# Fitting a minibinder to a desulfoferrodoxin domain

A binder at this site must cover greasy side chains while satisfying the charged and polar groups among them. The target, a desulfoferrodoxin ferrous iron-binding domain-containing protein from unclassified Planctomycetota, presents both kinds on its N-terminal segment and its strands. All structures and outcomes here were computed, not measured, and real binding may differ.

Target sequence: MQGFDRRRFLKTIGISAVTAGLATTVGSLKSVNADEVDWFQNVNRVKDPLNKTPKEKGHAPVVQWPINIKNGEPFNLDIQIGETLHPMTSNHYIQWIEVYAGIEQVSRIEFSPLCPQAKVTIPVAVKESATLRILARCNQHGIWETTKKVIV

Starting binder: MEKLARKIYKIFKKELKESNAKFLGMYYIPYSKEENGKKKNYLGIHLYYIDKDGKDKMLKLEIKI

Modelled complex:
Amino acid sequence: MQGFDRRRFLKTIGISAVTAGLATTVGSLKSVNADEVDWFQNVNRVKDPLNKTPKEKGHAPVVQWPINIKNGEPFNLDIQIGETLHPMTSNHYIQWIEVYAGIEQVSRIEFSPLCPQAKVTIPVAVKESATLRILARCNQHGIWETTKKVIV
Amino acid sequence: MEKLARKIYKIFKKELKESNAKFLGMYYIPYSKEENGKKKNYLGIHLYYIDKDGKDKMLKLEIKI
């Protein structure tokens, strides 16, 4: 059986001005059971910052950076998955982290379960104020997103 | 924008099911580009899925609006 046919999909949606990007590939052992899906969909977020659930505490990316960022100058973005650090075991781990500034992917970090913690520091720079979106993929609990506004 | 995104989602899920692939997640972002001194509006859609071999994939769409 053929895999997903990107060209056929684009023809089916019938939109004349569509540009398709490249798929990323992550070696994985098993996809987690997928739940019923809503719009924006299977992307999880903290719903109430004052009343986080245990699942939110363990999955929502925690993102920190220095104050007083200067236009165009590199700064370190410190990311860890969960305020309670997520497990990193063969059956239950963070597969990857992606960082976006607006629509552009800044970085993608892939983990194996042998990585002891889902934590990373990456240098980034912004030329103007931007929304950073940090995504994390748990093999069992889907994609989790935190957004942060960076002001310069 | 949500109506267009919902249409794309339904078609995407059908194509994934027929390809022994699994929907993982989706979101959309309106944005603008400057083209020939004029501002053009787009809808970015990111479609995450697990292919038939169990690998995470992403398809990025840019739709002119």

The 65-residue binder met the target with a helix and three strands. Each mutant was built on the baseline, the best design up to that point.

## The binder's strands and helix

In Glu18→Arg/Leu61→Tyr, the helix glutamate had grazed target Arg8, and the third-strand leucine had rested on target Val18. Carrying these edits, the binder was predicted to bind far worse than the baseline. It could not be placed reliably; charge repulsion or the bulkier ring may have been responsible.

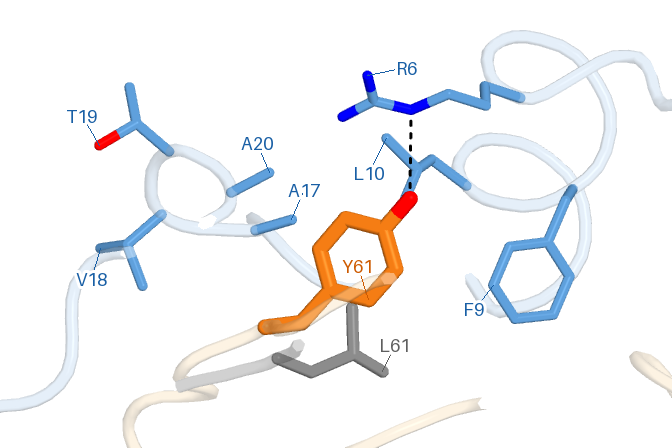
Leu61→Tyr near target Phe9 and Val18, with the old side chain gray, the new one orange and target residues blue. These views use one predicted model apiece and draw its polar contacts as dashes; some don't hold up in repeat predictions, and the text doesn't count them.

Tyr28→Trp/Met58→Leu/Glu62→Ala/Lys64→Ile changed the outer strands. Tyr28 had no steady partner, Met58 and Lys64 made only glancing contacts, and Glu62 shared a backbone hydrogen bond with target Thr19. Our calculations indicated that the edits were about neutral toward complex formation. Trp28 paired backbones with target Trp39 and touched Gln41, perhaps offsetting the lost Thr19 bond. The baseline stayed.

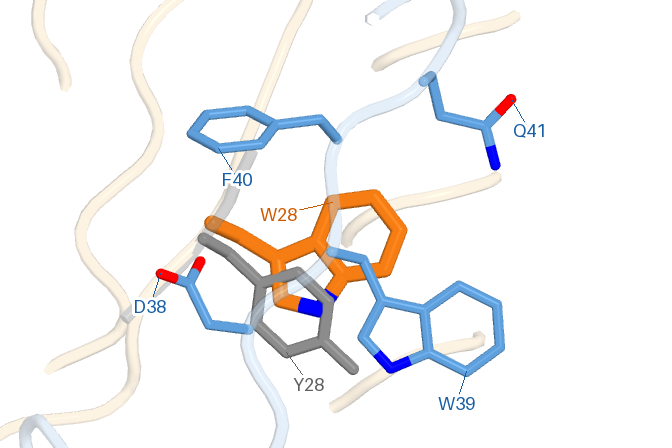
Tyr28→Trp beside target Trp39 and Gln41.

Phe12→Tyr/Lys55→Met altered a helix ring lying against target Phe4 and Phe9, and a lysine without steady contacts. Given these edits, the variant was expected to fall far short of the baseline. No dependable pose emerged, possibly because a hydroxyl is costly to bury among phenylalanines.

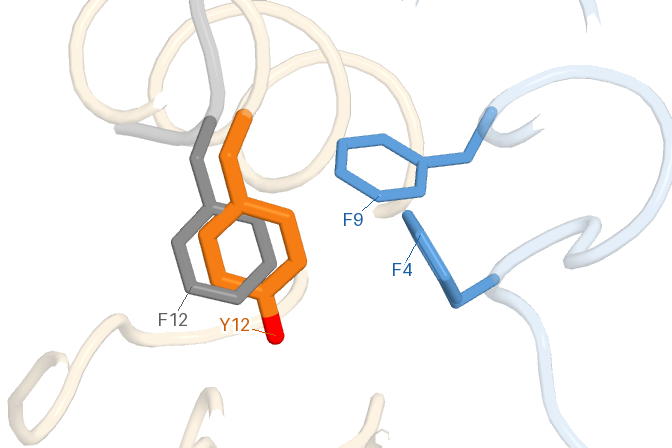
Phe12→Tyr with target Phe4 and Phe9.

Phe23→Ser/Tyr49→Val replaced strand aromatics that touched target Gln41 and Phe4, respectively. Predicted binding was severely impaired, and the complex was uncertain. The smaller side chains probably left gaps at the interface or within the binder.

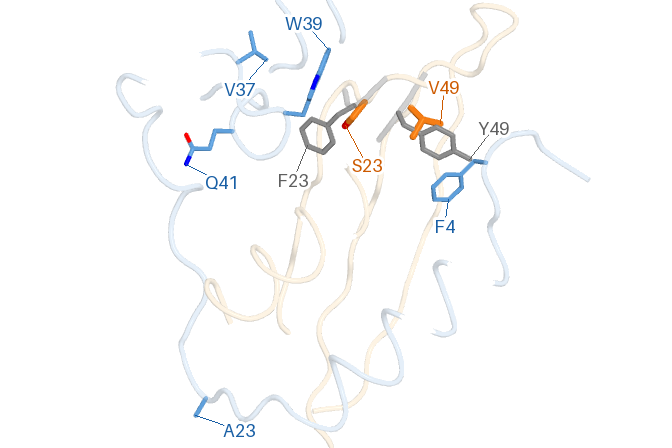
Phe23→Ser/Tyr49→Val with target Phe4, Trp39 and Gln41.

## Around target Phe4 and Trp96

In Ala5→Asp/Ser19→Tyr/Met26→Trp/Ile63→Gln, Ala5 had brushed target Trp39, Ser19 had sat against Gly3 and Phe4, and Ile63 against Ile15. Met26 had touched target Trp39 and paired backbones with Gln41. The calculations indicated that this set strongly disfavored complex formation. Without a reliable pose, crowding at positions 19 and 26 was only one possible explanation.

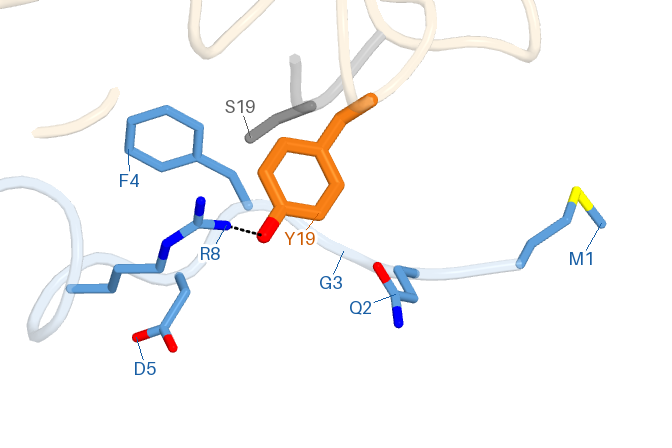
Ser19→Tyr near target Gly3 and Phe4.

Leu4→Trp/Ser19→Arg/Met26→Glu/Tyr48→Arg revisited two of those positions. Leu4 had only skimmed target Ile15, whereas second-strand Tyr48 lay on target Trp96, Glu98 and Ile143 and hydrogen-bonded to Glu98 and Tyr100. The variant was expected to bind far less well than the baseline. Its placement was unresolved, plausibly because charges had entered closely packed positions.

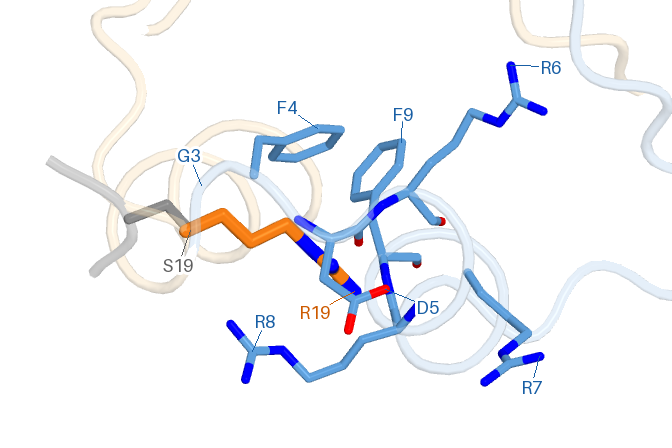
Ser19→Arg, overlaid on the earlier pose, near target Gly3, Phe4 and Arg8.

Tyr48→Ile/Ile50→Leu/Leu59→Met/Glu62→Leu changed that tyrosine again, along with Ile50, at the fringe of target Arg137; Leu59, against target Phe4, Arg6 and Phe9; and Glu62, paired with target Thr19. So edited, the binder was much impaired in predicted binding and lacked a convincing pose. Isoleucine cannot make the tyrosine's side-chain hydrogen bonds, which may have mattered.

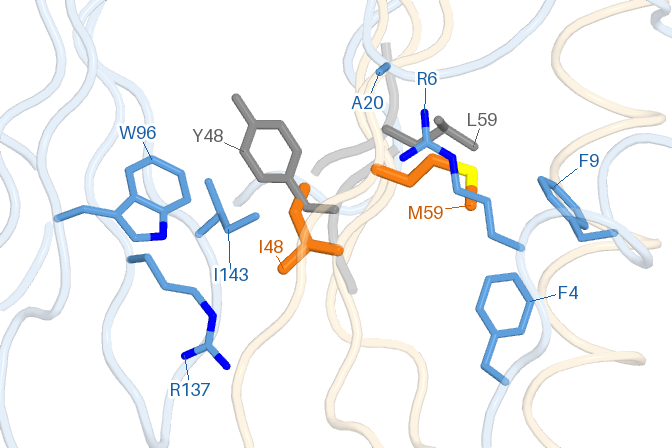
Leu59→Met/Tyr48→Ile with target Phe4, Phe9, Trp96 and Ile143.

## Target Trp39 and the phenylalanine patch

Tyr28→Thr/Glu62→Leu replaced the unengaged first-strand tyrosine and the glutamate paired with target Thr19. Our calculations indicated that the edits strongly favored complex formation, and this mutant became the baseline. The pose shifted. Thr28 lay against target Trp39 and hydrogen-bonded to its backbone through both main chain and side chain, while Leu62 reached target Ile103. Binder Ala5 settled onto Trp39, and Leu59 left target Phe4.

Threonine suits strands, and its hydroxyl could have added a bond unavailable to the earlier tryptophan. Neither edit was tested alone, however, and Leu62 had not rescued the preceding mutant.

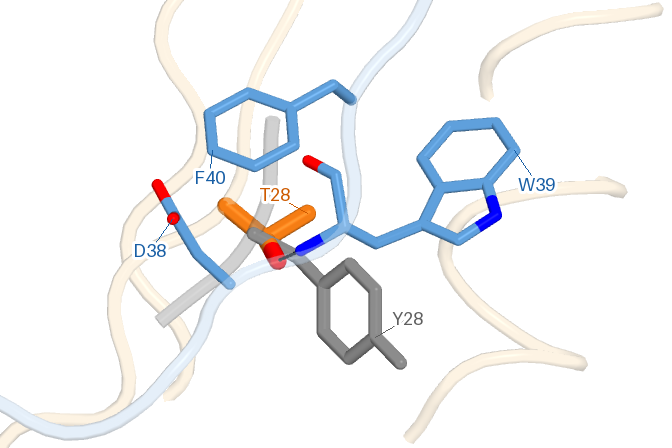
Tyr28→Thr beside target Asp38, Trp39 and Phe40.

Lys7→Arg/Ile11→Leu/Phe12→Ile/Leu16→Met reworked the helix. Lys7 had touched target Ser16; Ile11, target Phe9, Thr12 and Ile13; Phe12, both phenylalanines; and Leu16, Phe4. The variant was expected to trail the new baseline by a wide margin. Met16 kept its contact, but Arg7 disengaged, Leu11 lost Phe9 and Ile12 lost Phe4. Binder Glu2, Ala5 and Arg6 also left target Trp39, the latter two moving to Phe40. This patch apparently demanded shape as well as hydrophobicity.

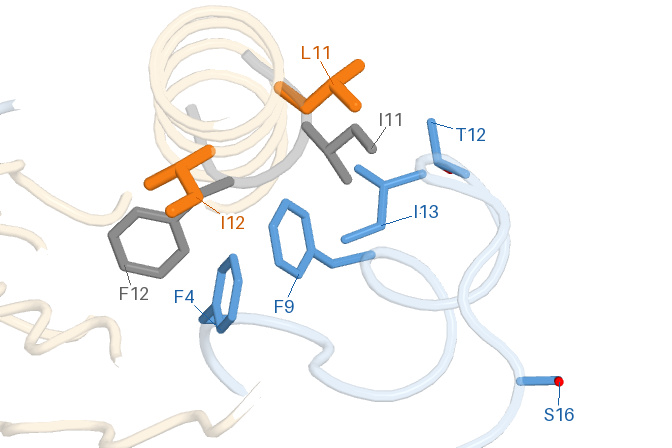
Ile11→Leu/Phe12→Ile with target Phe4, Phe9, Thr12 and Ile13.

In Tyr9→Arg/Leu16→Ile/Leu24→Lys/Lys60→Tyr, Tyr9 had covered target Trp39 and hydrogen-bonded to Gln41, and Leu16 had touched Phe4. Leu24 had met target Arg137 and Ile143, its backbone bonding to Asn42, while Lys60 skirted Tyr100, Ile103 and Gln105. Predicted binding was greatly impaired, with no trustworthy pose. A lysine beside target Arg137 may have been repelled.

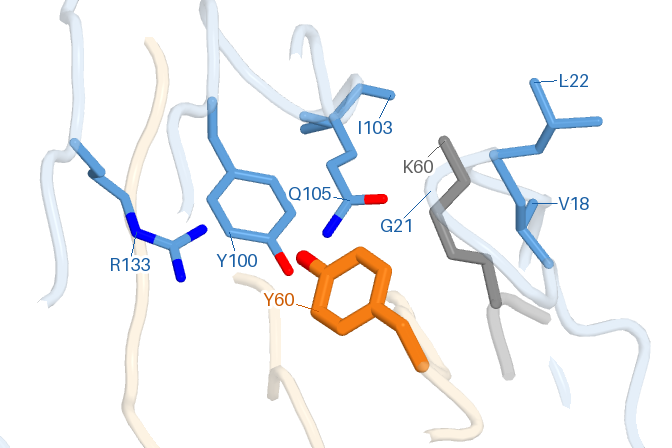
Lys60→Tyr near target Tyr100, Ile103 and Gln105.

## The sheet around target Arg137

Leu4→Lys/Ile11→Gln/Thr28→Tyr/Asp56→Ile changed an unengaged leucine, the isoleucine on target Phe9 and the threonine bonded to target Trp39. Third-strand Asp56 had formed a salt bridge with target Arg137 and a hydrogen bond with Trp96. The calculations indicated that the edits heavily disfavored the complex, leaving its geometry uncertain. Lost polar bonds or a polar group in the greasy patch could each have contributed.

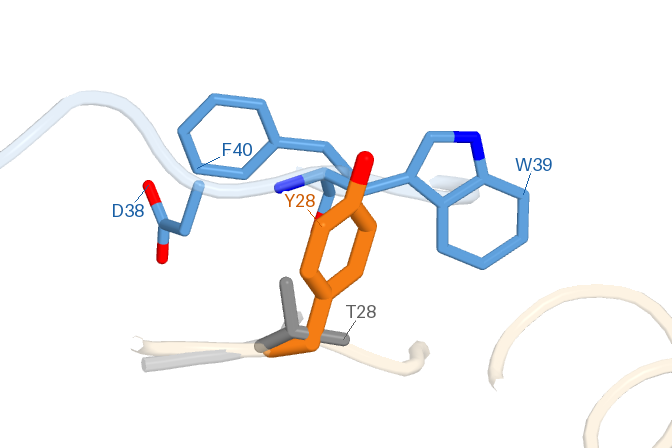
Thr28→Tyr, overlaid on the earlier pose, beside target Trp39.

Tyr48→Phe/Asp56→Gln removed the hydroxyl directed at target Glu98 and Tyr100 and the charge facing Arg137. Despite the conservative edits, the variant was expected to fall well below the baseline. It found no settled pose, suggesting that at least one of these polar groups was important.

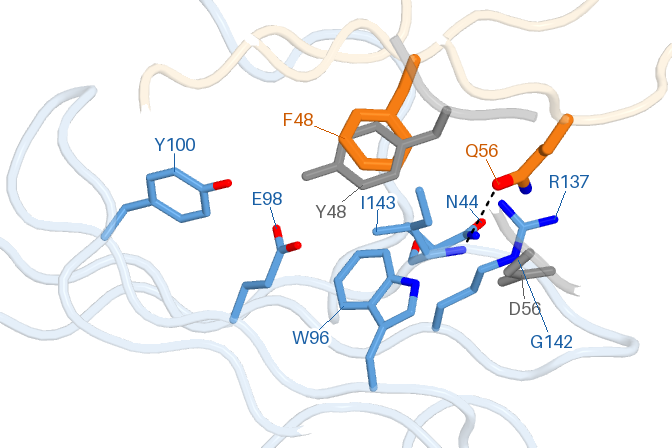
Tyr48→Phe/Asp56→Gln with target Trp96, Glu98, Tyr100 and Arg137.

## The helix start and the sheet

In Glu2→Val/Tyr9→Ser/His46→Met/Lys57→Asp, Glu2 and Tyr9 had touched target Trp39, the tyrosine also bonding to Gln41. His46 had rested on target Tyr100, and Lys57 had grazed target Arg6. Carrying these edits, the binder was improved in predicted binding and became the baseline.

Val2 touched target Glu36 and Trp39, Ser9 retained both partners, Met46 met target Ile103, and Asp57 formed a salt bridge with target Arg6. Binder Lys13 gained a hydrogen bond to Gln41, while Ile29 left Ile103. The charge reversal was an appealing explanation, but no edit was isolated.

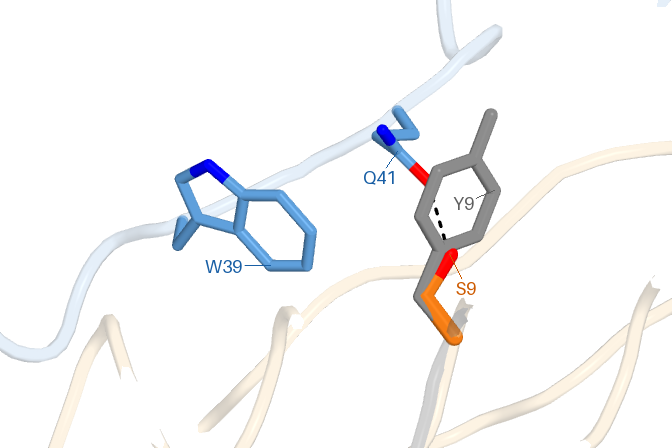
Tyr9→Ser with target Trp39 and Gln41.

Ala5→Phe/Ser9→Val/Ile11→Met/Asp56→Thr altered two helix residues on target Trp39, the isoleucine on Phe9 and the aspartate on Arg137. Our calculations indicated that complex formation was strongly disfavored, and the pose was undefined. Valine lacks the hydroxyl that both tyrosine and serine could offer target Gln41, though the lost salt bridge was equally suspect.

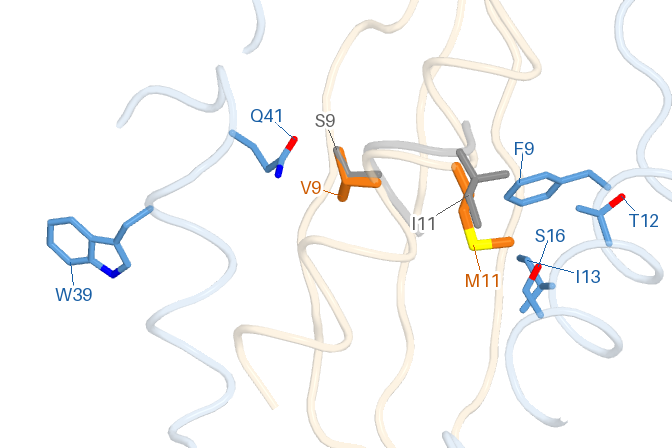
Ile11→Met/Ser9→Val with target Phe9, Ile13, Trp39 and Gln41.

Leu4→Glu/Tyr48→Leu changed the unengaged leucine and the hydrogen-bonding tyrosine, which now also touched target Leu135. The variant was expected to fall far short of the baseline and could not be positioned reliably. Losing the tyrosine seemed the likelier cause, though Glu4 might have unsettled the helix.

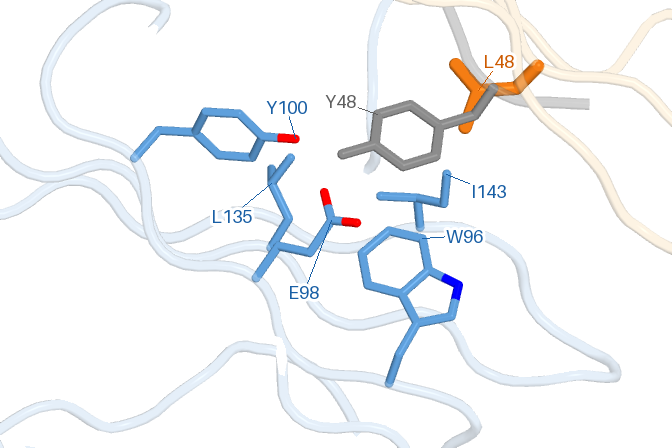
Tyr48→Leu among target Trp96, Glu98, Tyr100, Leu135 and Ile143.

Leu4→Phe/Tyr31→Asn/Met46→Phe/Asp56→Ala changed that leucine, two residues on target Ile103, and the aspartate bridging to Arg137. The binder was predicted to be greatly impaired, again without a credible pose. Like the other replacements at position 56, alanine lacked the negative charge, a plausible shared cause.

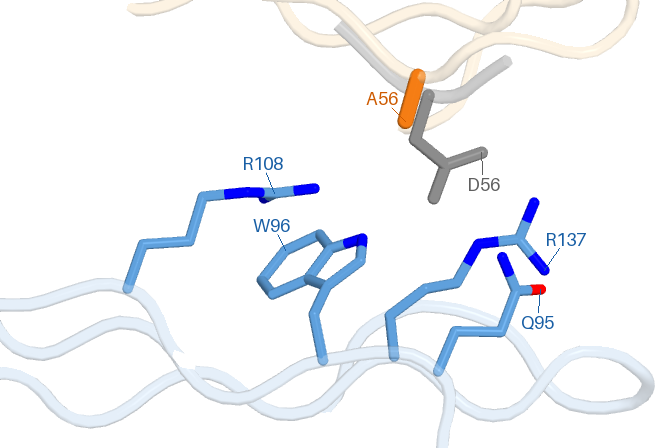
Asp56→Ala, overlaid on the earlier pose, near target Trp96 and Arg137.

## What the target wants

The best design carried Glu2→Val/Tyr9→Ser/Tyr28→Thr/His46→Met/Lys57→Asp/Glu62→Leu. Its interface was modelled with confidence, and it was predicted to bind far better than the start.

Final binder: MVKLARKISKIFKKELKESNAKFLGMYTIPYSKEENGKKKNYLGIMLYYIDKDGKDDMLKLLIKI

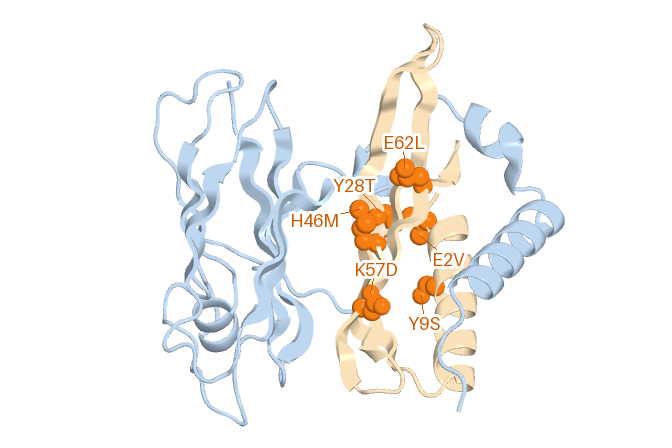
The final complex, target pale blue and binder pale orange, with side chains differing from the start as orange spheres.

The predictions favored well-fitted hydrophobic residues, binder Ile11, Phe12 and Leu16, over target Phe4 and Phe9, with Met46 and Leu62 on target Ile103. Along target Trp39 and Gln41, they favored backbone pairing through binder Met26 and Thr28, with hydroxyls at positions 9 and 28. On the target's sheet, they favored Tyr48 bonding to Glu98 and Tyr100, and Asp56 facing Arg137; Asp57 likewise complemented target Arg6.

Because edits always came in groups, these assignments remain inferences. The predictions argued against replacing binder Tyr48, neutralizing Asp56, enlarging Ser19, or putting polar or differently shaped side chains into the phenylalanine patch.